# Mutations in a minibinder against a Streptosporangiales Ig-like domain-containing protein

Target, an Ig-like domain-containing protein from Streptosporangiales: MSKILFAAVVCVAATTPPMAAHAAQTVLTCRISTAAGQPVTFTPAVGFLPRTVTAQGTLVLTGCSSTAPAAANLRSGRLTVHGTGRAFCTGVQNIRGKGHITWYGADGGEAGVSTLRPALSQVRSHNPGDMLLSGTITKGPLAGARTAGSATPTSDVSTCATRGITGVHGAGTMTFSL

Starting binder: DDIENDPEFLSYSPEEQETLRKDLEFFQSPEFRRLYDAPGGKEAFFFLRFIPPFGFRELYKSLFQ

Here is the predicted structure of the unmutated complex.
Amino acid sequence: MSKILFAAVVCVAATTPPMAAHAAQTVLTCRISTAAGQPVTFTPAVGFLPRTVTAQGTLVLTGCSSTAPAAANLRSGRLTVHGTGRAFCTGVQNIRGKGHITWYGADGGEAGVSTLRPALSQVRSHNPGDMLLSGTITKGPLAGARTAGSATPTSDVSTCATRGITGVHGAGTMTFSL
Amino acid sequence: DDIENDPEFLSYSPEEQETLRKDLEFFQSPEFRRLYDAPGGKEAFFFLRFIPPFGFRELYKSLFQ
């Protein structure tokens, strides 16, 4: 309990976000994970000190639950991401990248392709799990939506500061708000 | 070793460099492995977002009390 509250307070206090010009509402929530055998990969390896790293991955979106008609037929998806930033074991800075989500409907048929562009490329960011999943949908289903992703490593990353990390598996949630 | 001659490391203040040395020692320690493998340890590692590249050791340990 206190660990969750402590971290939430630290994040909010550090950035205390102002209310945006519009109140976005979540219209779709999905579980997200790396597919078995397909970790997010890093070139060069992420290490102890910041350096420029290219990341790419394929993630699956499952269990998508909608609260709006525009998202009703977006039941699952496949997200490909590619990004570059200064990365180190406890964080990342200056993220640039893009992603594409191929959506699938209830019958498993394709329901369109969205383009994701990271919108959180601040001068500094220390959360590598959120960087490529947070941004704006610029084309396709849910165009205009803000995305927010939160993923936790499901593979061992404890050797980052010694041998470095060339790949990581992870799982979490991804939300889309209009 | 490699850290002491890294241009990124050399760009930090002496106090920041010393903190980074302690952080690196911590990452290599049995204590870090034990905390990371404990329930909540991976989440705590990931939860320390927005931390500068130094000072990790003290902050991470503080989450376990």

All structures and binding effects described here were computed, and none was measured.

## Phe47Arg + Pro53Met

This pair was predicted to improve binding and became the current lead. In helix 4, binder Phe47 had grazed target Lys3, whereas arginine grazed target Ser150. Met53 kept the loop proline's packing against target Pro50 and Phe88, a surface suited to a flexible, nonpolar side chain. The pose shifted, bringing binder Phe27 against target Cys89 while some N-terminal packing was lost. Neither mutation could be credited alone.

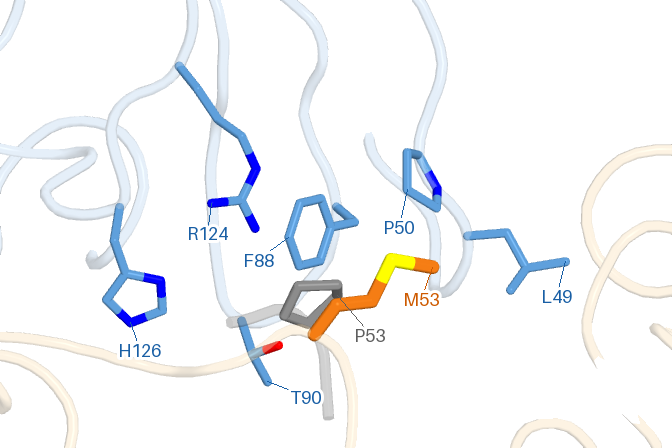
Pro53Met near target Pro50 and Phe88, with the old side chain in gray, the new one in orange and target residues in blue. Each close-up shows one of several predicted models, with close polar atoms joined by dashes; only those that persist from model to model count as bonds in the text.

## Phe46Thr + Ile51Leu

Binding was expected to improve, and both mutations were carried forward. In helix 4, Thr46 only brushed target Thr152 and Pro153, where phenylalanine had packed against the proline. Loop residue Leu51 lost isoleucine's packing and backbone hydrogen bond with target His126 and merely skimmed target Thr90. These thinner contacts did not explain the gain, which may have come from a shifted pose that set binder Phe45 against target Val157.

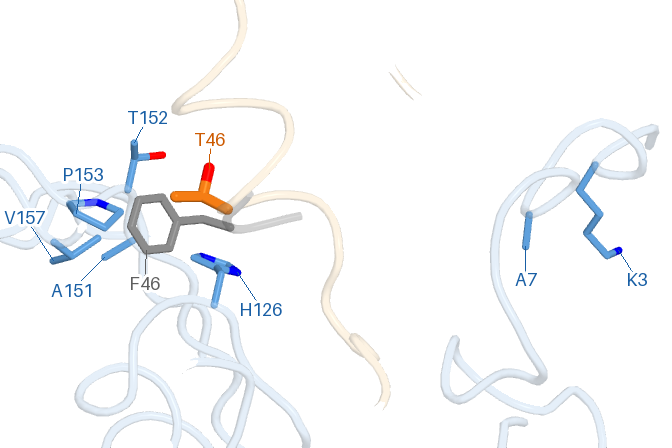
Phe46Thr near target Thr152, Pro153 and Val157.

## Tyr36Phe + Phe45Asn

The variant was predicted to impair binding severely. Binder Tyr36, in helix 3, had packed on target Val157 and Ser158 and hydrogen-bonded to the Val157 backbone. Phenylalanine, lacking the hydroxyl, kept only the Ser158 contact. The smaller, polar Asn45 also left Val157, so uncovering this nonpolar residue was a plausible cost. Binder Gln28 and Arg33 lost polar contacts as well.

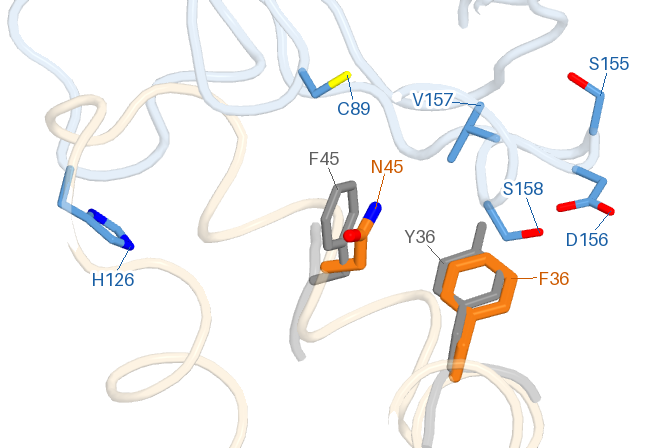
Tyr36Phe + Phe45Asn near target Asp156, Val157 and Ser158.

## Phe27Met + Arg49Leu

These mutations were expected to hurt binding and were not kept. In helix 2, Met27 preserved the ring's contacts with target Phe48, Cys89 and Ala161, but not Thr90. Binder Arg49, in a loop, had lightly touched target Ser125, while leucine packed on target His126 and Asn127. The new packing apparently did not make up for the loss of the ring, the charge or both.

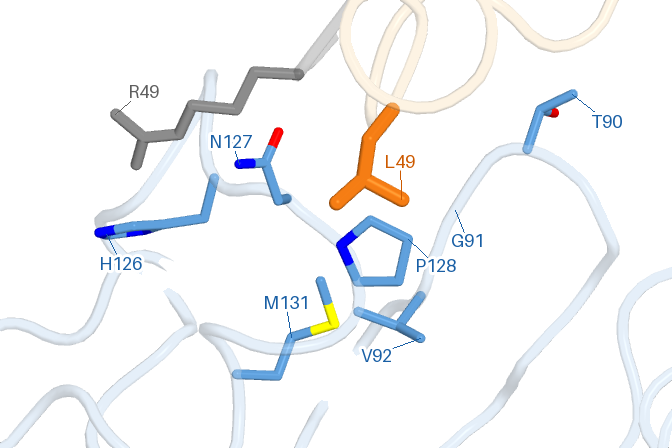
Arg49Leu near target His126, Asn127 and Pro128.

## Glu8Lys + Phe45Ser

A large loss of binding was predicted. Binder Glu8, in helix 1, had packed on target Pro50 and formed a salt bridge with target Arg86. Lysine instead placed a positive charge beside that arginine. Ser45, like asparagine before it, made no stable contact with target Val157. Charge repulsion and lost nonpolar packing probably both contributed.

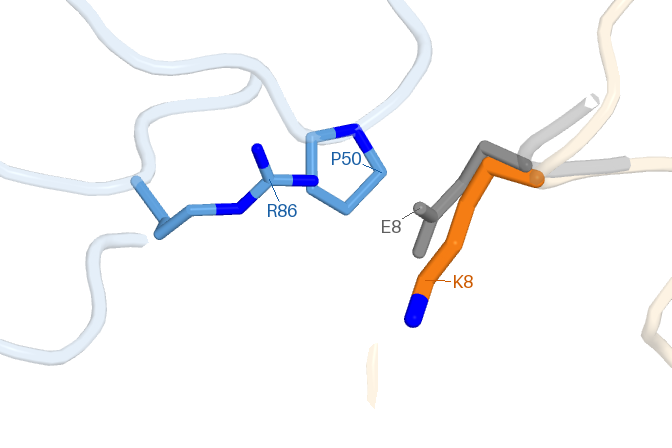
Glu8Lys near target Pro50 and Arg86.

## Arg33Gln

This single mutation was expected to help binding, and it joined the current lead. In helix 3, the neutral glutamine retained the hydrogen bond to target Ser158 but gave up arginine's salt bridge with target Asp156. That salt bridge thus appeared dispensable. The pose shifted, and the contacts alone did not account for the improvement.

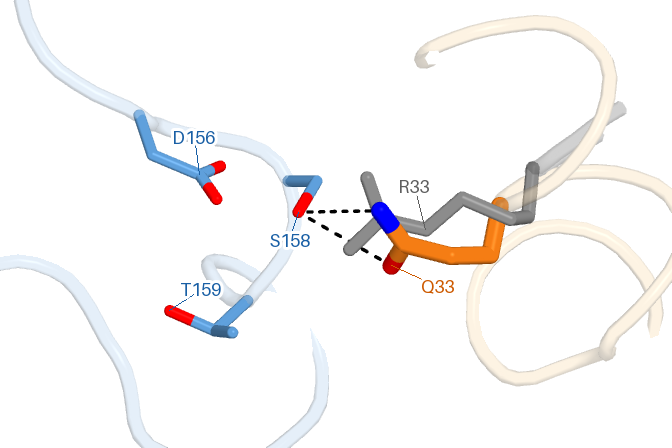
Arg33Gln near target Asp156 and Ser158.

## Leu24Val

Valine was predicted to impair binding sharply. Both side chains packed from helix 2 against target Phe48, but with valine, binder Gln28 lost its packing on target Ala161. Being shorter, β-branched and less favorable in helices, valine may have supported this part of the interface less well.

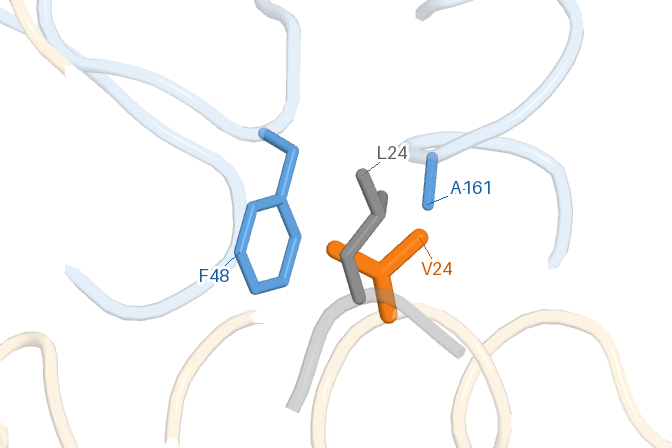
Leu24Val near target Phe48 and Ala161.

## Phe27Met + Lys42Phe

The combination was predicted to improve binding and became the current lead. Met27 matched phenylalanine's contacts with target Phe48, Cys89 and Ala161. In helix 4, binder Lys42 had made no lasting contact, whereas Phe42 packed on target Pro153, a natural partner for an aromatic ring. This new contact was a likely source of the gain, although the pose also shifted and neither mutation was tested alone.

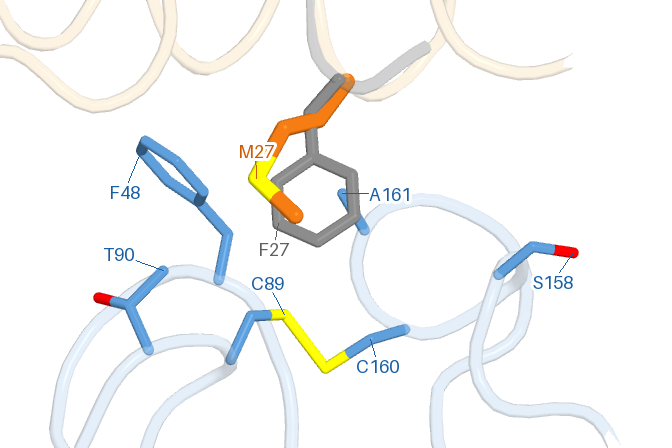
Phe27Met near target Phe48, Cys89 and Ala161.

## Glu16Gln + Arg49Pro

The pair was expected to hurt binding badly. Binder position 16, in helix 2, made no consistent contact with either side chain. In the current lead, binder Arg49 formed a salt bridge with target Asp130 and both packed on and hydrogen-bonded to target Ser150. Proline lost all of this and only grazed target His126. Its rigidity may also have altered the loop: the pose moved, and despite some new contacts elsewhere, binder Tyr36 lost its hydrogen bonds.

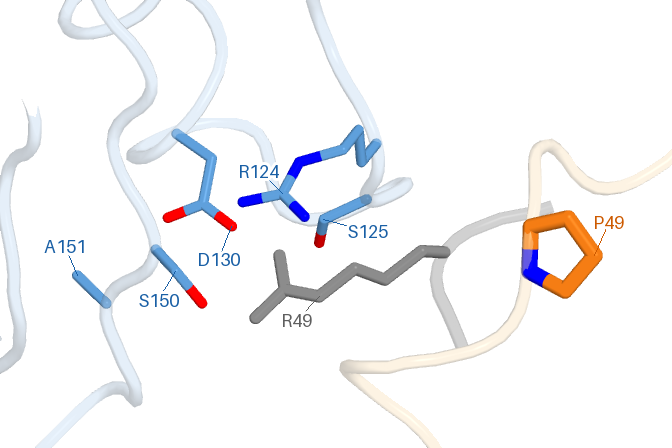
Arg49Pro near target Asp130 and Ser150.

## Leu24Ala

Alanine was predicted to impair binding greatly. It still touched target Phe48, and binder Arg49 gained packing on target Pro128, so no vanished contact explained the result. Because alanine favors helices, the poor outcomes for both alanine and valine pointed to leucine's size and reach as the features that mattered.

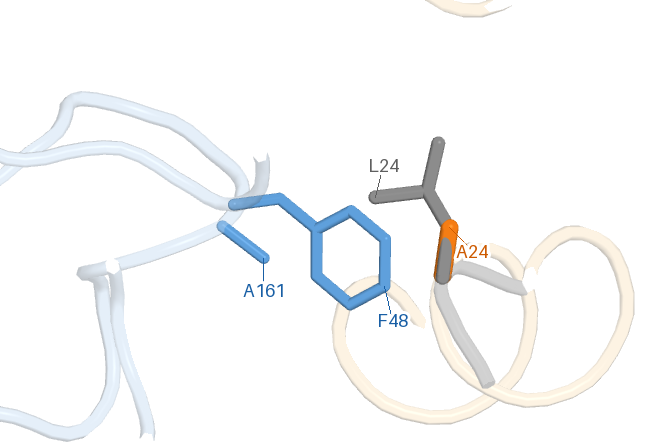
Leu24Ala near target Phe48 and Ala161.

## Tyr36His + Phe45Asp

These mutations were expected to hurt binding considerably. Binder Tyr36 had hydrogen-bonded to target Asp156 and the Val157 backbone and packed on Val157 and Ser158. The shorter histidine retained only the Ser158 packing. Asp45 just brushed Val157 and lost phenylalanine's packing and backbone hydrogen bond with target His126. A carboxylate was probably a poor substitute for a ring beside valine.

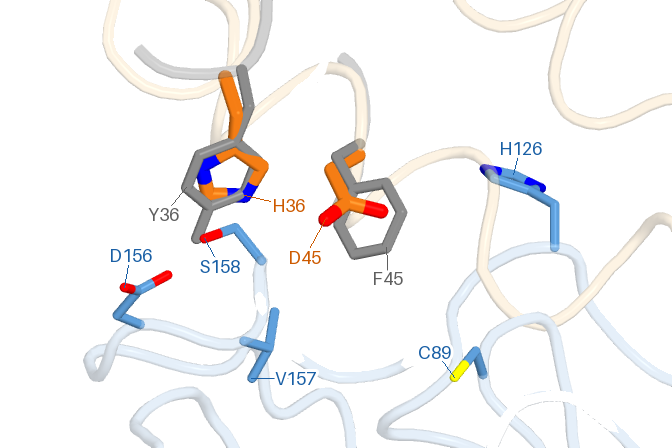
Tyr36His + Phe45Asp near target His126, Asp156 and Val157.

## Asp6Glu

Predicted binding was essentially unchanged, and the current lead was retained. Both acidic side chains packed from the binder's N-terminal loop against target Leu49. Binder Ile3 gained a contact with target Phe48, without evident benefit.

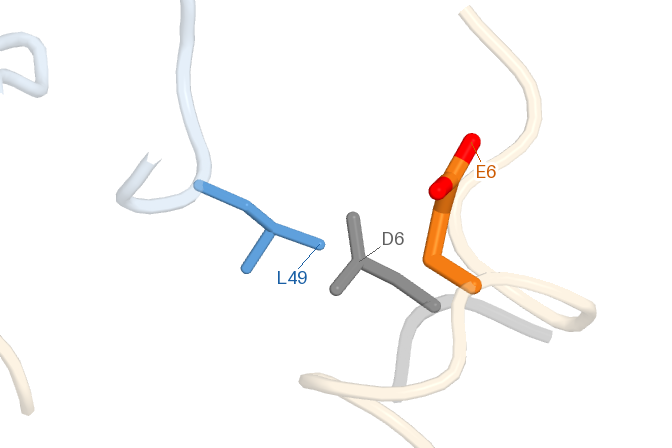
Asp6Glu near target Leu49.

## Glu8Asp + Phe32Leu

The variant was predicted to impair binding substantially. Asp8 kept the salt bridge to target Arg86 but, being shorter, no longer packed on target Pro50. In helix 3, Leu32 made only glancing contact with target Ser158, against which phenylalanine had packed. Preserving charge and hydrophobicity seemed insufficient when the side chains shrank, though the two effects were not separated.

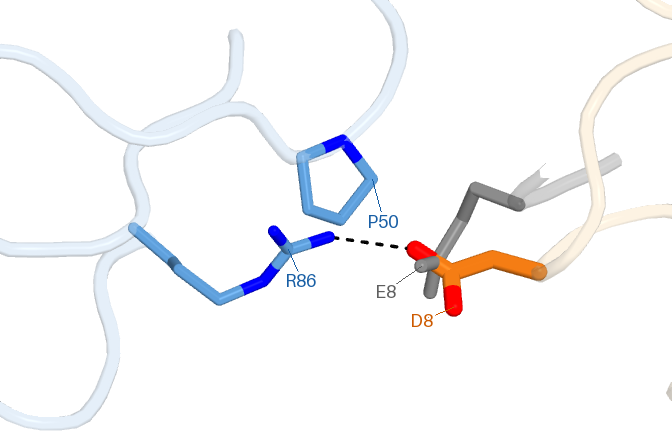
Glu8Asp near target Pro50 and Arg86.

## Tyr36Phe + Leu48Ile

This pair was expected to hurt binding and was set aside. Phe36 kept its packing on target Val157 and Ser158 but lost the hydrogen bonds to target Asp156 and the Val157 backbone. In the binder loop, Ile48 gave up leucine's faint contacts with target Ser125 and His126. The missing hydroxyl seemed the likelier cost, and new packing of binder Phe42 on target Thr152 did not offset it.

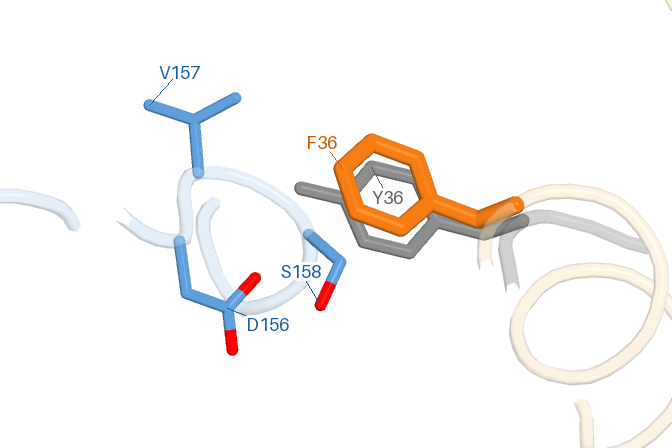
Tyr36Phe near target Asp156, Val157 and Ser158.

## Tyr36Trp + Arg49Gln

Weaker binding was predicted. Trp36 packed on target Val157 and Ser158 but reproduced neither of tyrosine's hydrogen bonds. The shorter, neutral Gln49 lost arginine's contacts with target Asp130 and Ser150 and only skimmed target His126. Binder Thr46 also came away from target Pro153. Either set of lost polar contacts could have been responsible.

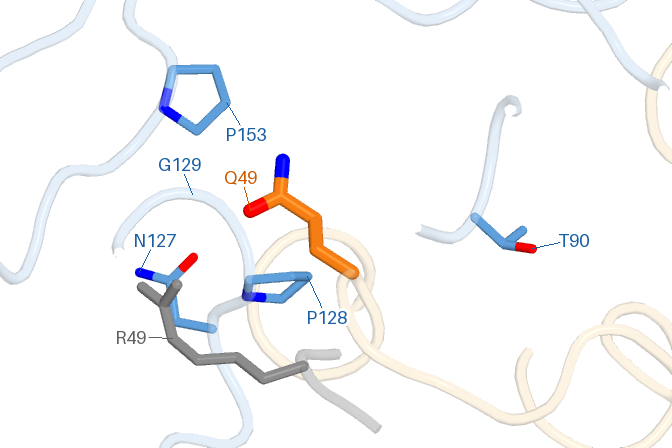
Arg49Gln near target Asn127, Pro128 and Gly129, with the old binder superimposed on the new pose.

## Ile3Val + Tyr36Phe

These mutations were expected to hurt binding markedly. In the N-terminal loop, Val3 packed on target Leu49 as isoleucine had. Phe36 again kept its packing and lost its hydrogen bonds, while binder Phe42 again reached target Thr152. The hydroxyl remained a plausible cause, but the contacts did not show why this loss exceeded that of Tyr36Phe + Leu48Ile.

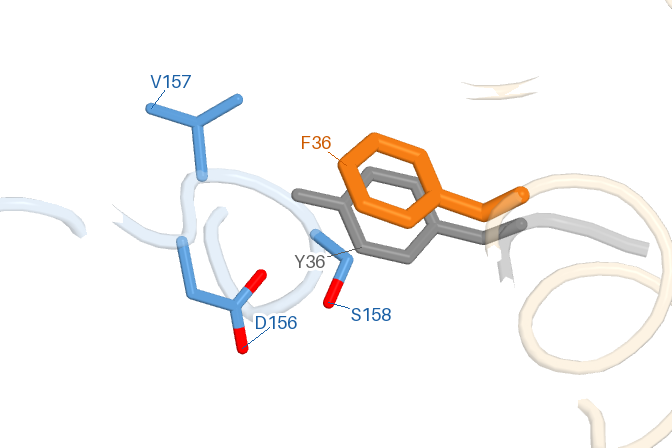
Tyr36Phe beside target Asp156, Val157 and Ser158.

## Final design

The best design carried Phe27Met + Arg33Gln + Lys42Phe + Phe46Thr + Phe47Arg + Ile51Leu + Pro53Met. It was predicted to bind far better than the starting binder, with a confidently modelled interface.

Final binder: DDIENDPEFLSYSPEEQETLRKDLEFMQSPEFQRLYDAPGGFEAFTRLRFLPMFGFRELYKSLFQ

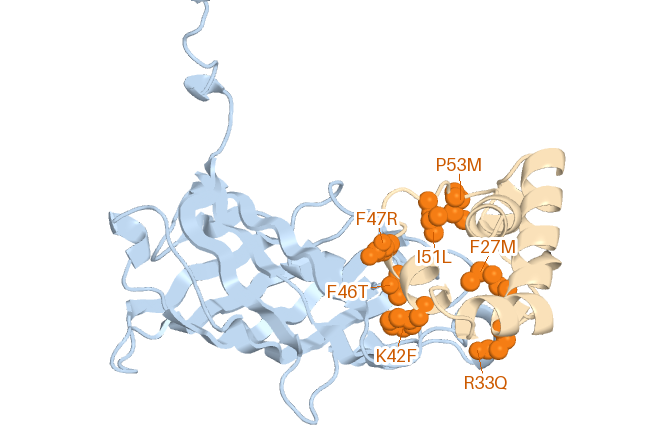
The final complex, with the target in pale blue, the binder in pale orange and side chains that differ from the start as orange spheres.

## What the predictions favored

The predictions favored substantial nonpolar side chains against the target's loops. Binder Leu20, Leu24 and Met27 packed on target Phe48, and shortening Leu24 alone was very costly. Aromatic rings were favored at binder positions 32, 42 and 45, facing target Ser158, Pro153 and His126/Val157, respectively. Binder Met53 lay against target Pro50 and Phe88.

Among polar residues, the predictions favored binder Glu8, which reached both target Arg86 and Pro50, and binder Arg49, which engaged target Asp130 and Ser150. Tyrosine was preferred at binder position 36, where it combined packing with hydrogen bonds to target Asp156 and Val157. At binder position 33, glutamine was preferred to arginine.

The changes to avoid were smaller side chains at binder positions 24 and 32, a positive or shorter residue at 8, small polar or acidic residues at 45, and replacement of Tyr36 or Arg49. Except at positions 24 and 33, these preferences were inferred from paired mutations and were therefore less certain.